The target is a bacterial putative ester cyclase, possibly a single domain of it.

Target sequence: MSLTPESAMHAWFENLWNKGDETTIDTMLHVDGVVHGLPTPDGQPIRGPEAFKPFYRKFRTAFPDMSIEIVHSVTQGDMTLAHCRVKGTHSGDGIGLAATGRPIEFWGFALGRFDNGQLVEGWNCFDFLEMYQQCGVGLNLPPG

Starting minibinder sequence: SSDLTYETIVTITNLAITQKNKYEELKIRFPLEDKEVYDKFKSKVKNKYPDIKYYKEGDKYIIEIYLFKKN

Modelled complex:
Amino acid sequence: MSLTPESAMHAWFENLWNKGDETTIDTMLHVDGVVHGLPTPDGQPIRGPEAFKPFYRKFRTAFPDMSIEIVHSVTQGDMTLAHCRVKGTHSGDGIGLAATGRPIEFWGFALGRFDNGQLVEGWNCFDFLEMYQQCGVGLNLPPG
Amino acid sequence: SSDLTYETIVTITNLAITQKNKYEELKIRFPLEDKEVYDKFKSKVKNKYPDIKYYKEGDKYIIEIYLFKKN
């Protein structure tokens, strides 16, 4: 089965994040896949499905109801750019913060390059600092 | 538990560094109950960022980071 880049981007977010189906990582992240721009302790990209699973589990534990809506998308060649709205509730401890029960809502962009329906490289530019501030981290972000 | 893990405060700090040119001033305050996490951050980050304050406030160990926009 070979998805178009646009269909693959939608399926990635829908299956992995909206439905919480972790098996999506093994089926849709290429074995040599590289994912940039996610919050990691060393600031480095996440390489391959096995390294992506701990990141996913942390966020899934912290926000079990996380949903990601693609508001707009643009596809050119093997690449899709998605303008995303992220929503959820901070009901678990998975991101190293005690659960607050607070809602989160933030926006960002994800650019993905796909090969035969698998993500081979991804670039994320999401408002993660805004997310952490919404969860109670003492930040002085100006109003949007 | 209200304590932040060492991994988390480093993650947030690195995110803030990548975003500092977006803001005139970015301030982060980490109130920690765990002295081990506080001491580990302090020892590992020594002299990397000149505008970090370390102090005690009641029973909490405070890491307060200031990042200023570069030209």

All structures and binding outcomes described here are computed predictions, not measurements.

Design 1 mutates Glu25 to Arg and Lys27 to Val in the first strand of the starting binder, the initial template. Predicted affinity decreases sharply. In the template, Glu25 grazes target Asn140, while Lys27 rests against that residue and hydrogen-bonds to it through the backbone. The variant has no reliable placement, so contacts cannot explain the loss.

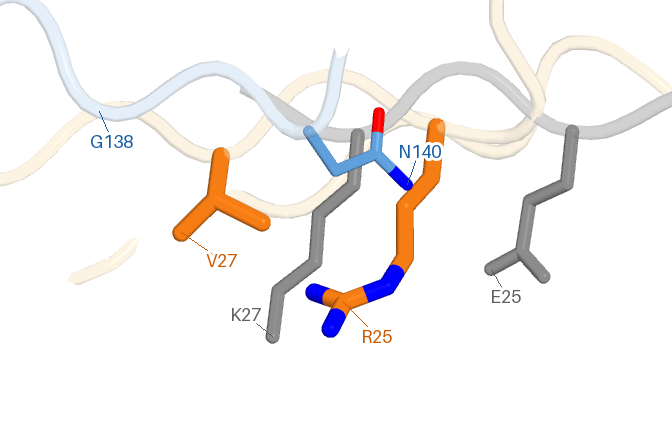
Glu25 to Arg and Lys27 to Val overlaid on the template's pose, with old side chains gray, new ones orange, and target Gly138 and Asn140 blue. The close-ups each come from a single predicted structure, whose polar contacts are dashed; the discussion ignores those that don't recur across predictions.

Design 2 changes Leu15 to Ile in the binder's first helix and Arg29 to Leu in its strand. Predicted affinity decreases greatly, and no dependable pose emerges. Leu15 normally nestles among target Pro39, Phe128, Leu129 and Tyr132, and Arg29 pairs backbones with target Gly138. Isoleucine's branching may fit that hydrophobic patch poorly, though either mutation could be responsible.

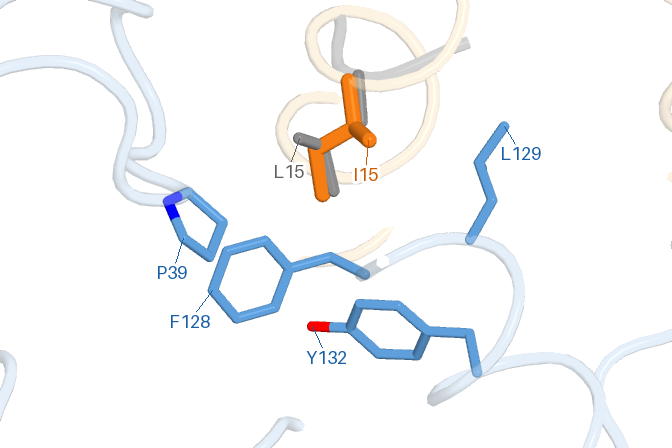
Leu15 to Ile beside target Pro39, Phe128, Leu129 and Tyr132.

Design 3 combines Glu7 to Asp in the helix with Lys27 to Thr, and predicted affinity decreases. The shorter Asp7 still meets target Pro41 but loses the salt bridge to target Lys58. Thr27 keeps the hydrogen bonds to target Asn140 without the packing. New contacts between binder Thr5 and target Gly96 apparently do not compensate.

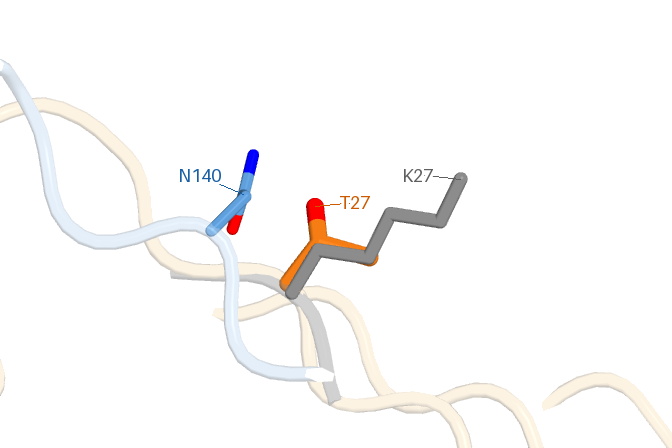
Lys27 to Thr next to target Asn140.

Design 4 carries Leu26 to Ser and Arg29 to Lys, both in the strand. The result is a large decrease in predicted affinity, with an uncertain binding mode. Leu26 only brushes target Leu129 and residues 139 to 141, and Arg29 binds through its backbone. The leucine may support the binder's own fold, but the contacts do not settle this.

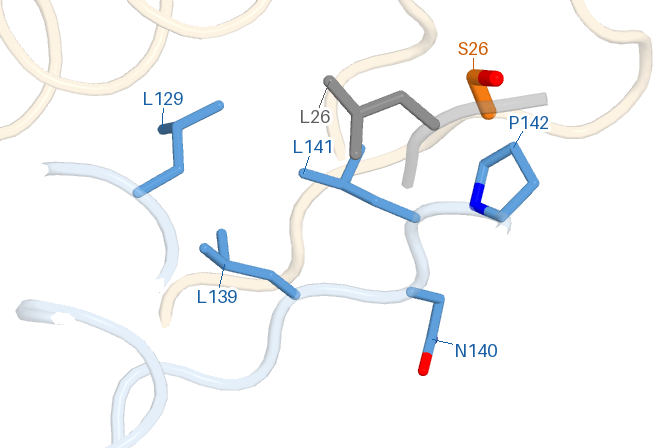
Leu26 to Ser near target Leu129 and residues 139 to 142.

Design 5 takes Leu15 to Tyr and Ala16 to Met in the helix. Predicted affinity decreases steeply. Both original residues lie against target Leu129, and the variant cannot be placed with confidence. The larger side chains plausibly crowd a close-fitting surface.

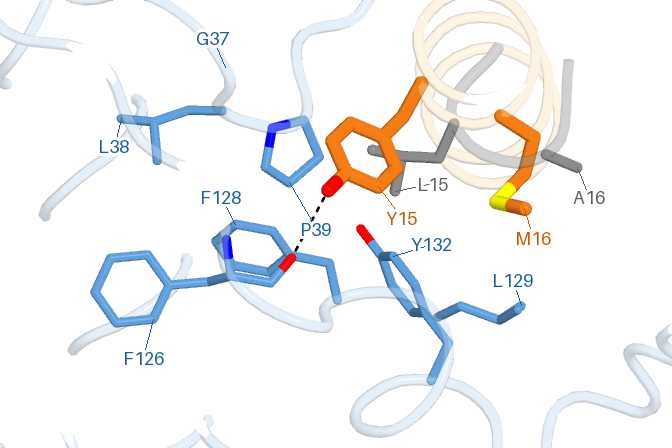
Leu15 to Tyr and Ala16 to Met, with target residues including Pro39, Phe128, Leu129 and Tyr132.

Design 6, with Lys27 to Val and Ile28 to Val, leaves predicted affinity about the same, and the template stays. Val27 preserves the hydrogen bonds and packing with target Asn140, and Val28 touches target Leu139 as isoleucine does. Valine generally suits strands, and its acceptance here points toward Arg25 as the likelier problem in design 1.

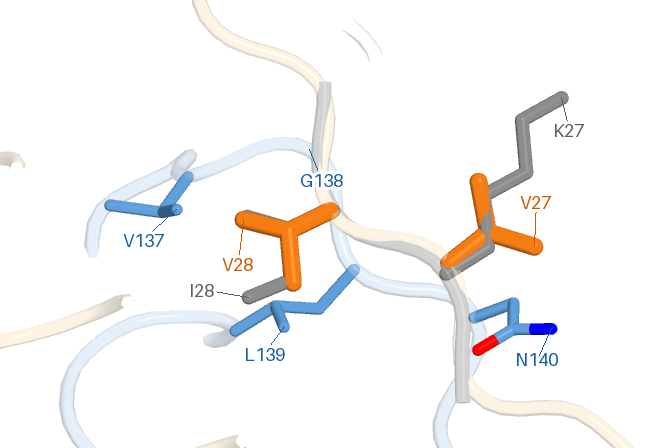
Lys27 to Val and Ile28 to Val along target residues 137 to 140.

Design 7 pairs Glu7 to Asp with Ile28 to Phe. Predicted affinity decreases markedly. The salt bridge to target Lys58 disappears again. Phe28 still contacts target Leu139, but binder Lys27 loses a hydrogen bond to target Asn140, suggesting that the ring disturbs the strand. Packing against target Gly96 also shifts from binder Thr8 to Thr5.

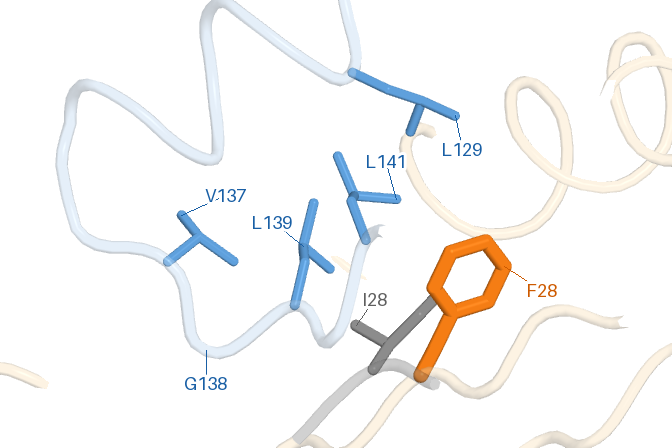
Ile28 to Phe among target Leu129, Val137, Gly138, Leu139 and Leu141.

Design 8 introduces Glu7 to Lys and Ala16 to Leu. A large decrease in predicted affinity follows, with no trustworthy pose. Lysine would put a positive charge near target Lys58, glutamate's former partner, and leucine may be too bulky where alanine meets target Leu129. These possible effects cannot be separated.

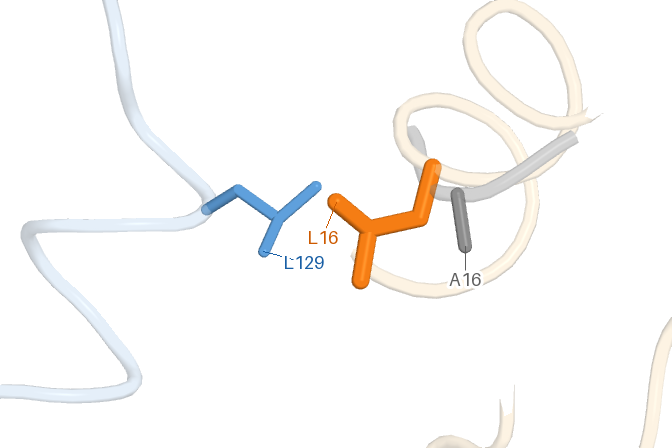
Ala16 to Leu facing target Leu129.

Design 9 changes Leu4 to Ile in the binder's N-terminal loop and Val10 to Leu in the helix. Predicted affinity increases, and this becomes the template. Ile4 keeps the contact with target Leu97, while the longer Leu10 settles against target Pro41, which valine scarcely reaches. Binder Thr5 and Thr11 gain hydrogen bonds to the backbones of target Gly96 and Thr40, respectively, although binder Ala16 loses its packing with target Leu129. Together the mutations may seat the binder better against the target's loops.

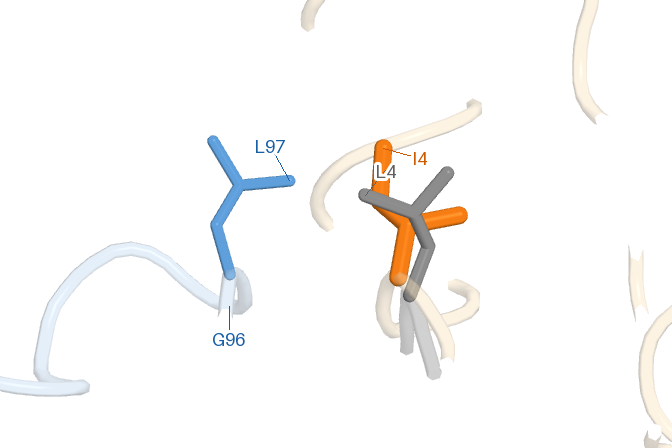
Leu4 to Ile beside target Gly96 and Leu97.

Design 10 mutates Asp3 to Lys in the N-terminal loop and Ile28 to Val. Predicted affinity is essentially unchanged, so neither is kept. Where Asp3 skims target Gly96, Lys3 makes a backbone hydrogen bond with target Ala98, and Val28 maintains contact with target Leu139. Binder Thr11 loses its bond to target Thr40, perhaps offsetting the gain.

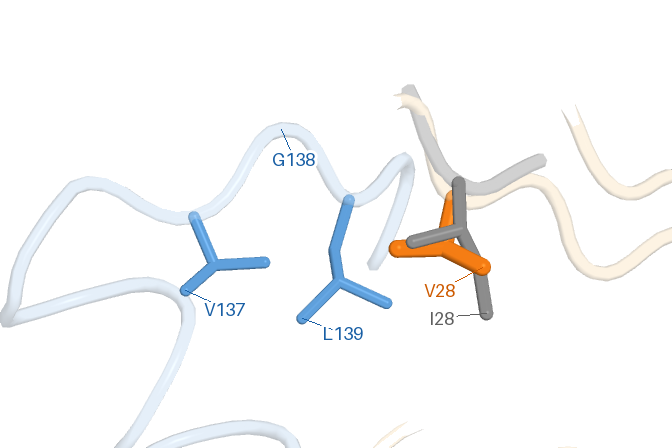
Ile28 to Val with target Val137, Gly138 and Leu139.

Design 11 brings Ser2 to Leu in the same loop and Lys27 to Val. Predicted affinity increases, and both mutations join the template. Ser2 has no lasting target contact, whereas Leu2 reaches the hydrophobic target residues Leu97 and Val137. Val27 retains the interactions with target Asn140, to which binder Glu25 adds a backbone hydrogen bond, and binder Ala16 regains target Leu129. These gains seem to outweigh the contacts that binder Leu10, Thr11 and Lys22 lose with target Pro41, Thr40 and Asp127, though neither mutation can be credited alone.

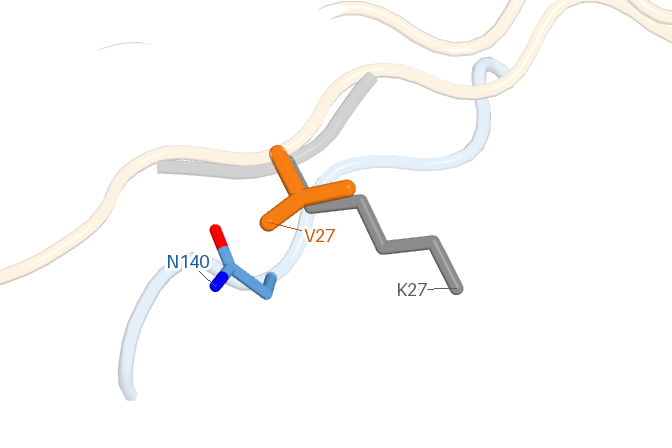
Lys27 to Val against target Asn140.

Design 12 makes Asn14 to Leu in the helix and Val27 to Thr. Predicted affinity decreases strongly. Leu14 touches target Asp42 but cannot reproduce asparagine's hydrogen bond to the backbone of target Pro41. Thr27 gives up packing with target Asn140, as in design 3. Both losses may contribute.

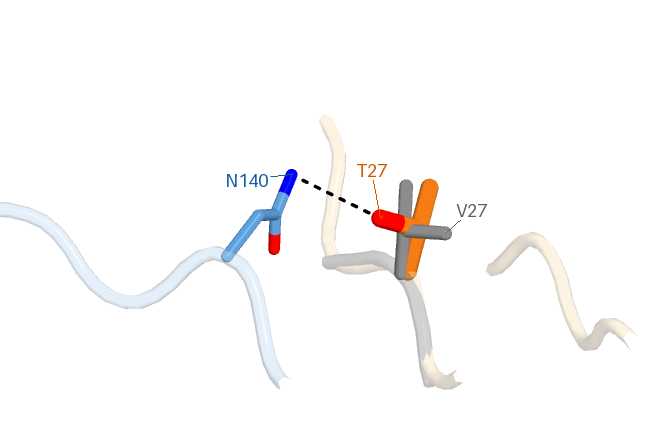
Val27 to Thr beside target Asn140.

Design 13 changes Leu2 to Asp and Asn14 to Gln. Predicted affinity holds roughly steady, and the template is retained. Asp2 lets go of target Leu97 and Val137, and Gln14 trades the bond to target Pro41 for contact with target Asp42 and Gly43. Salt bridges return from binder Glu7 and Lys22 to target Lys58 and Asp127, possibly compensating. Neither Leu2 nor Asn14 appears indispensable.

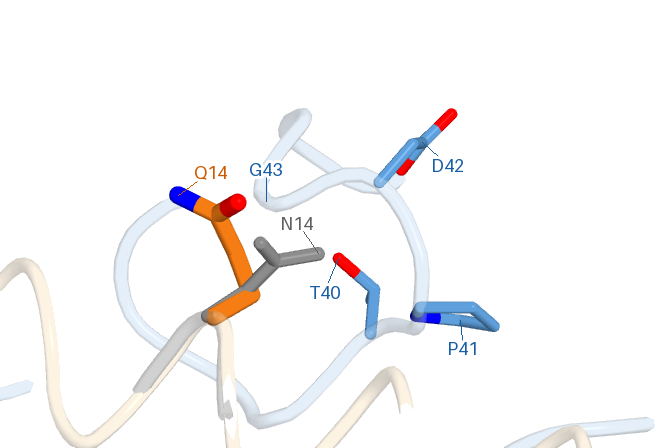
Asn14 to Gln near target Thr40, Pro41, Asp42 and Gly43.

Design 14 combines Ala16 to Lys with Leu26 to Asn, and predicted affinity decreases greatly. The variant finds no convincing pose. Lysine would bring bulk and charge to alanine's contact with target Leu129, while asparagine, like serine earlier, removes a hydrophobic strand residue that may brace the binder.

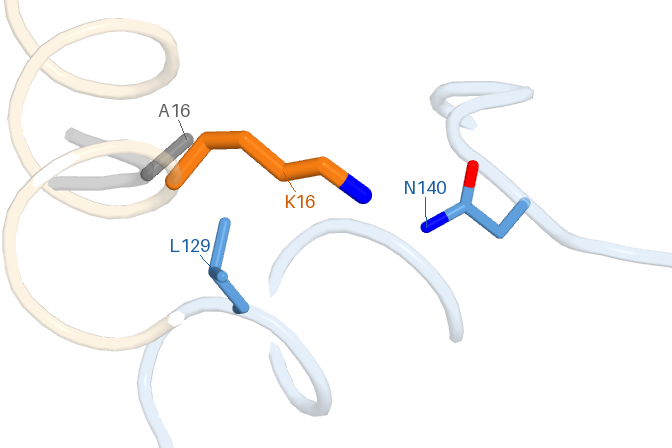
Ala16 to Lys with target Leu129 and Asn140.

Design 15 substitutes Leu15 to Tyr and Ala16 to Tyr. There is a steep decrease in predicted affinity. The template's contacts with target Phe128, Leu129 and Tyr132 give way to an unresolved binding mode. As in design 5, this helix face probably lacks room for the larger pair.

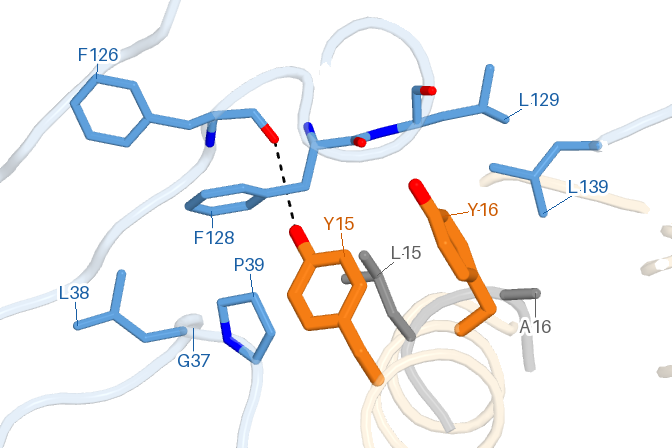
Leu15 to Tyr and Ala16 to Tyr, with target residues including Pro39, Phe126, Phe128 and Leu129.

Design 16 has Leu2 to Val and Ile28 to Pro. Predicted affinity decreases. The shorter Val2 hardly reaches target Leu97 and loses target Val137. Pro28 still meets target Leu139, but binder Glu25 and Val27 lose hydrogen bonding to target Asn140. Proline's constrained backbone may distort the strand pairing.

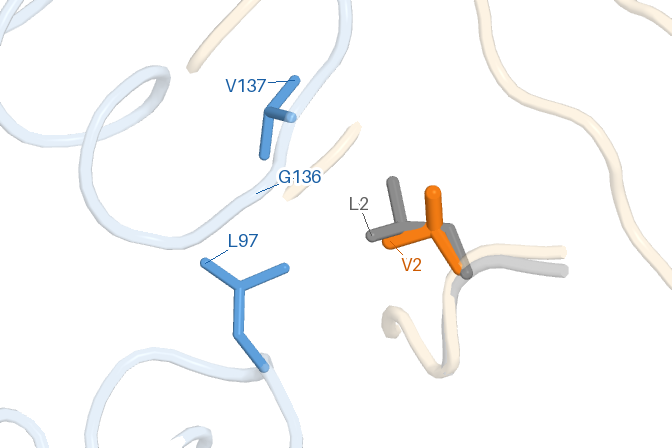
Leu2 to Val near target Leu97, Gly136 and Val137.

Design 17 mutates Glu7 to Trp and Ala16 to Gly. Predicted affinity decreases sharply. Trp7 keeps target Pro41 and adds contact with target Lys58 and Ile95, but Gly16 nearly loses target Leu129. Binder Leu2 also leaves target Leu97, and hydrogen bonding to target Asn140 thins. The bulky ring may shift the binder, or glycine may loosen its helix.

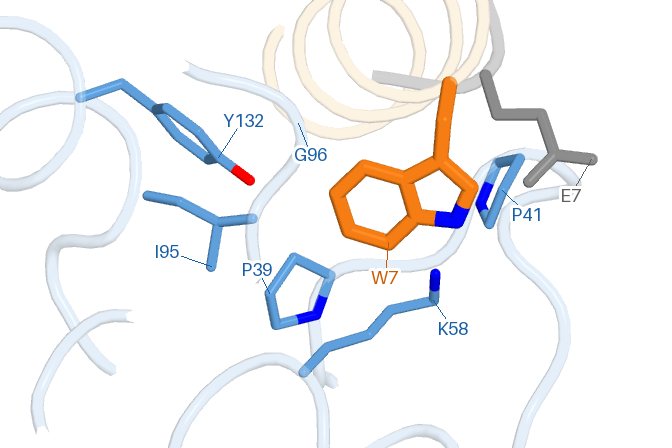
Glu7 to Trp among target residues including Pro41, Lys58 and Ile95.

The best overall is design 11, which carries Ser2 to Leu, Leu4 to Ile, Val10 to Leu and Lys27 to Val. Its predicted affinity is far above that of the starting binder, and its interface is modelled with confidence.

Final sequence: SLDITYETILTITNLAITQKNKYEELVIRFPLEDKEVYDKFKSKVKNKYPDIKYYKEGDKYIIEIYLFKKN

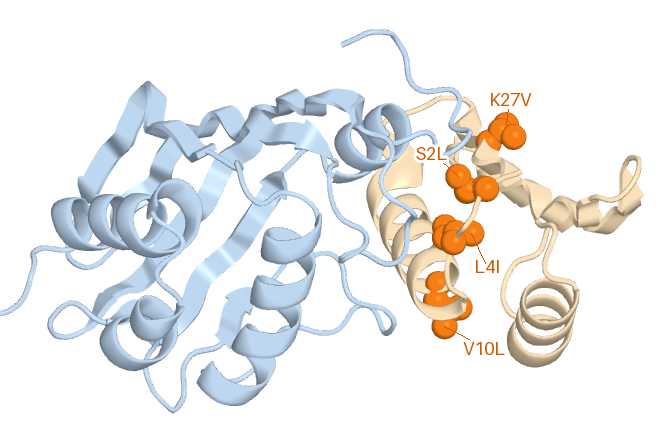
The final complex, with the target pale blue, the binder pale orange, and side chains that differ from the start as orange spheres.

Against this target, the predictions favor a helix with closely fitting nonpolar side chains: binder Ile12 against target Tyr132 and Val137, Leu15 against target Phe128, Leu129 and Tyr132, and a small Ala16 beside target Leu129. Polar Thr8 and Asn14 on the binder add hydrogen bonds to the target backbone. Aliphatic residues at binder positions 2 and 4, against target Leu97, accompany the gains, as does leucine at position 10.

They also favor a binder strand whose backbone pairs with target Gly138 and Asn140, with valine or lysine at position 27, isoleucine or valine at 28, and leucine retained at 26. Because the mutations come in pairs, individual warnings are tentative. On the binder, the predictions argue against replacing Glu7 or Leu15, against bulk or glycine at 16, and against arginine at 25, polar residues at 26, threonine at 27, and phenylalanine or proline at 28.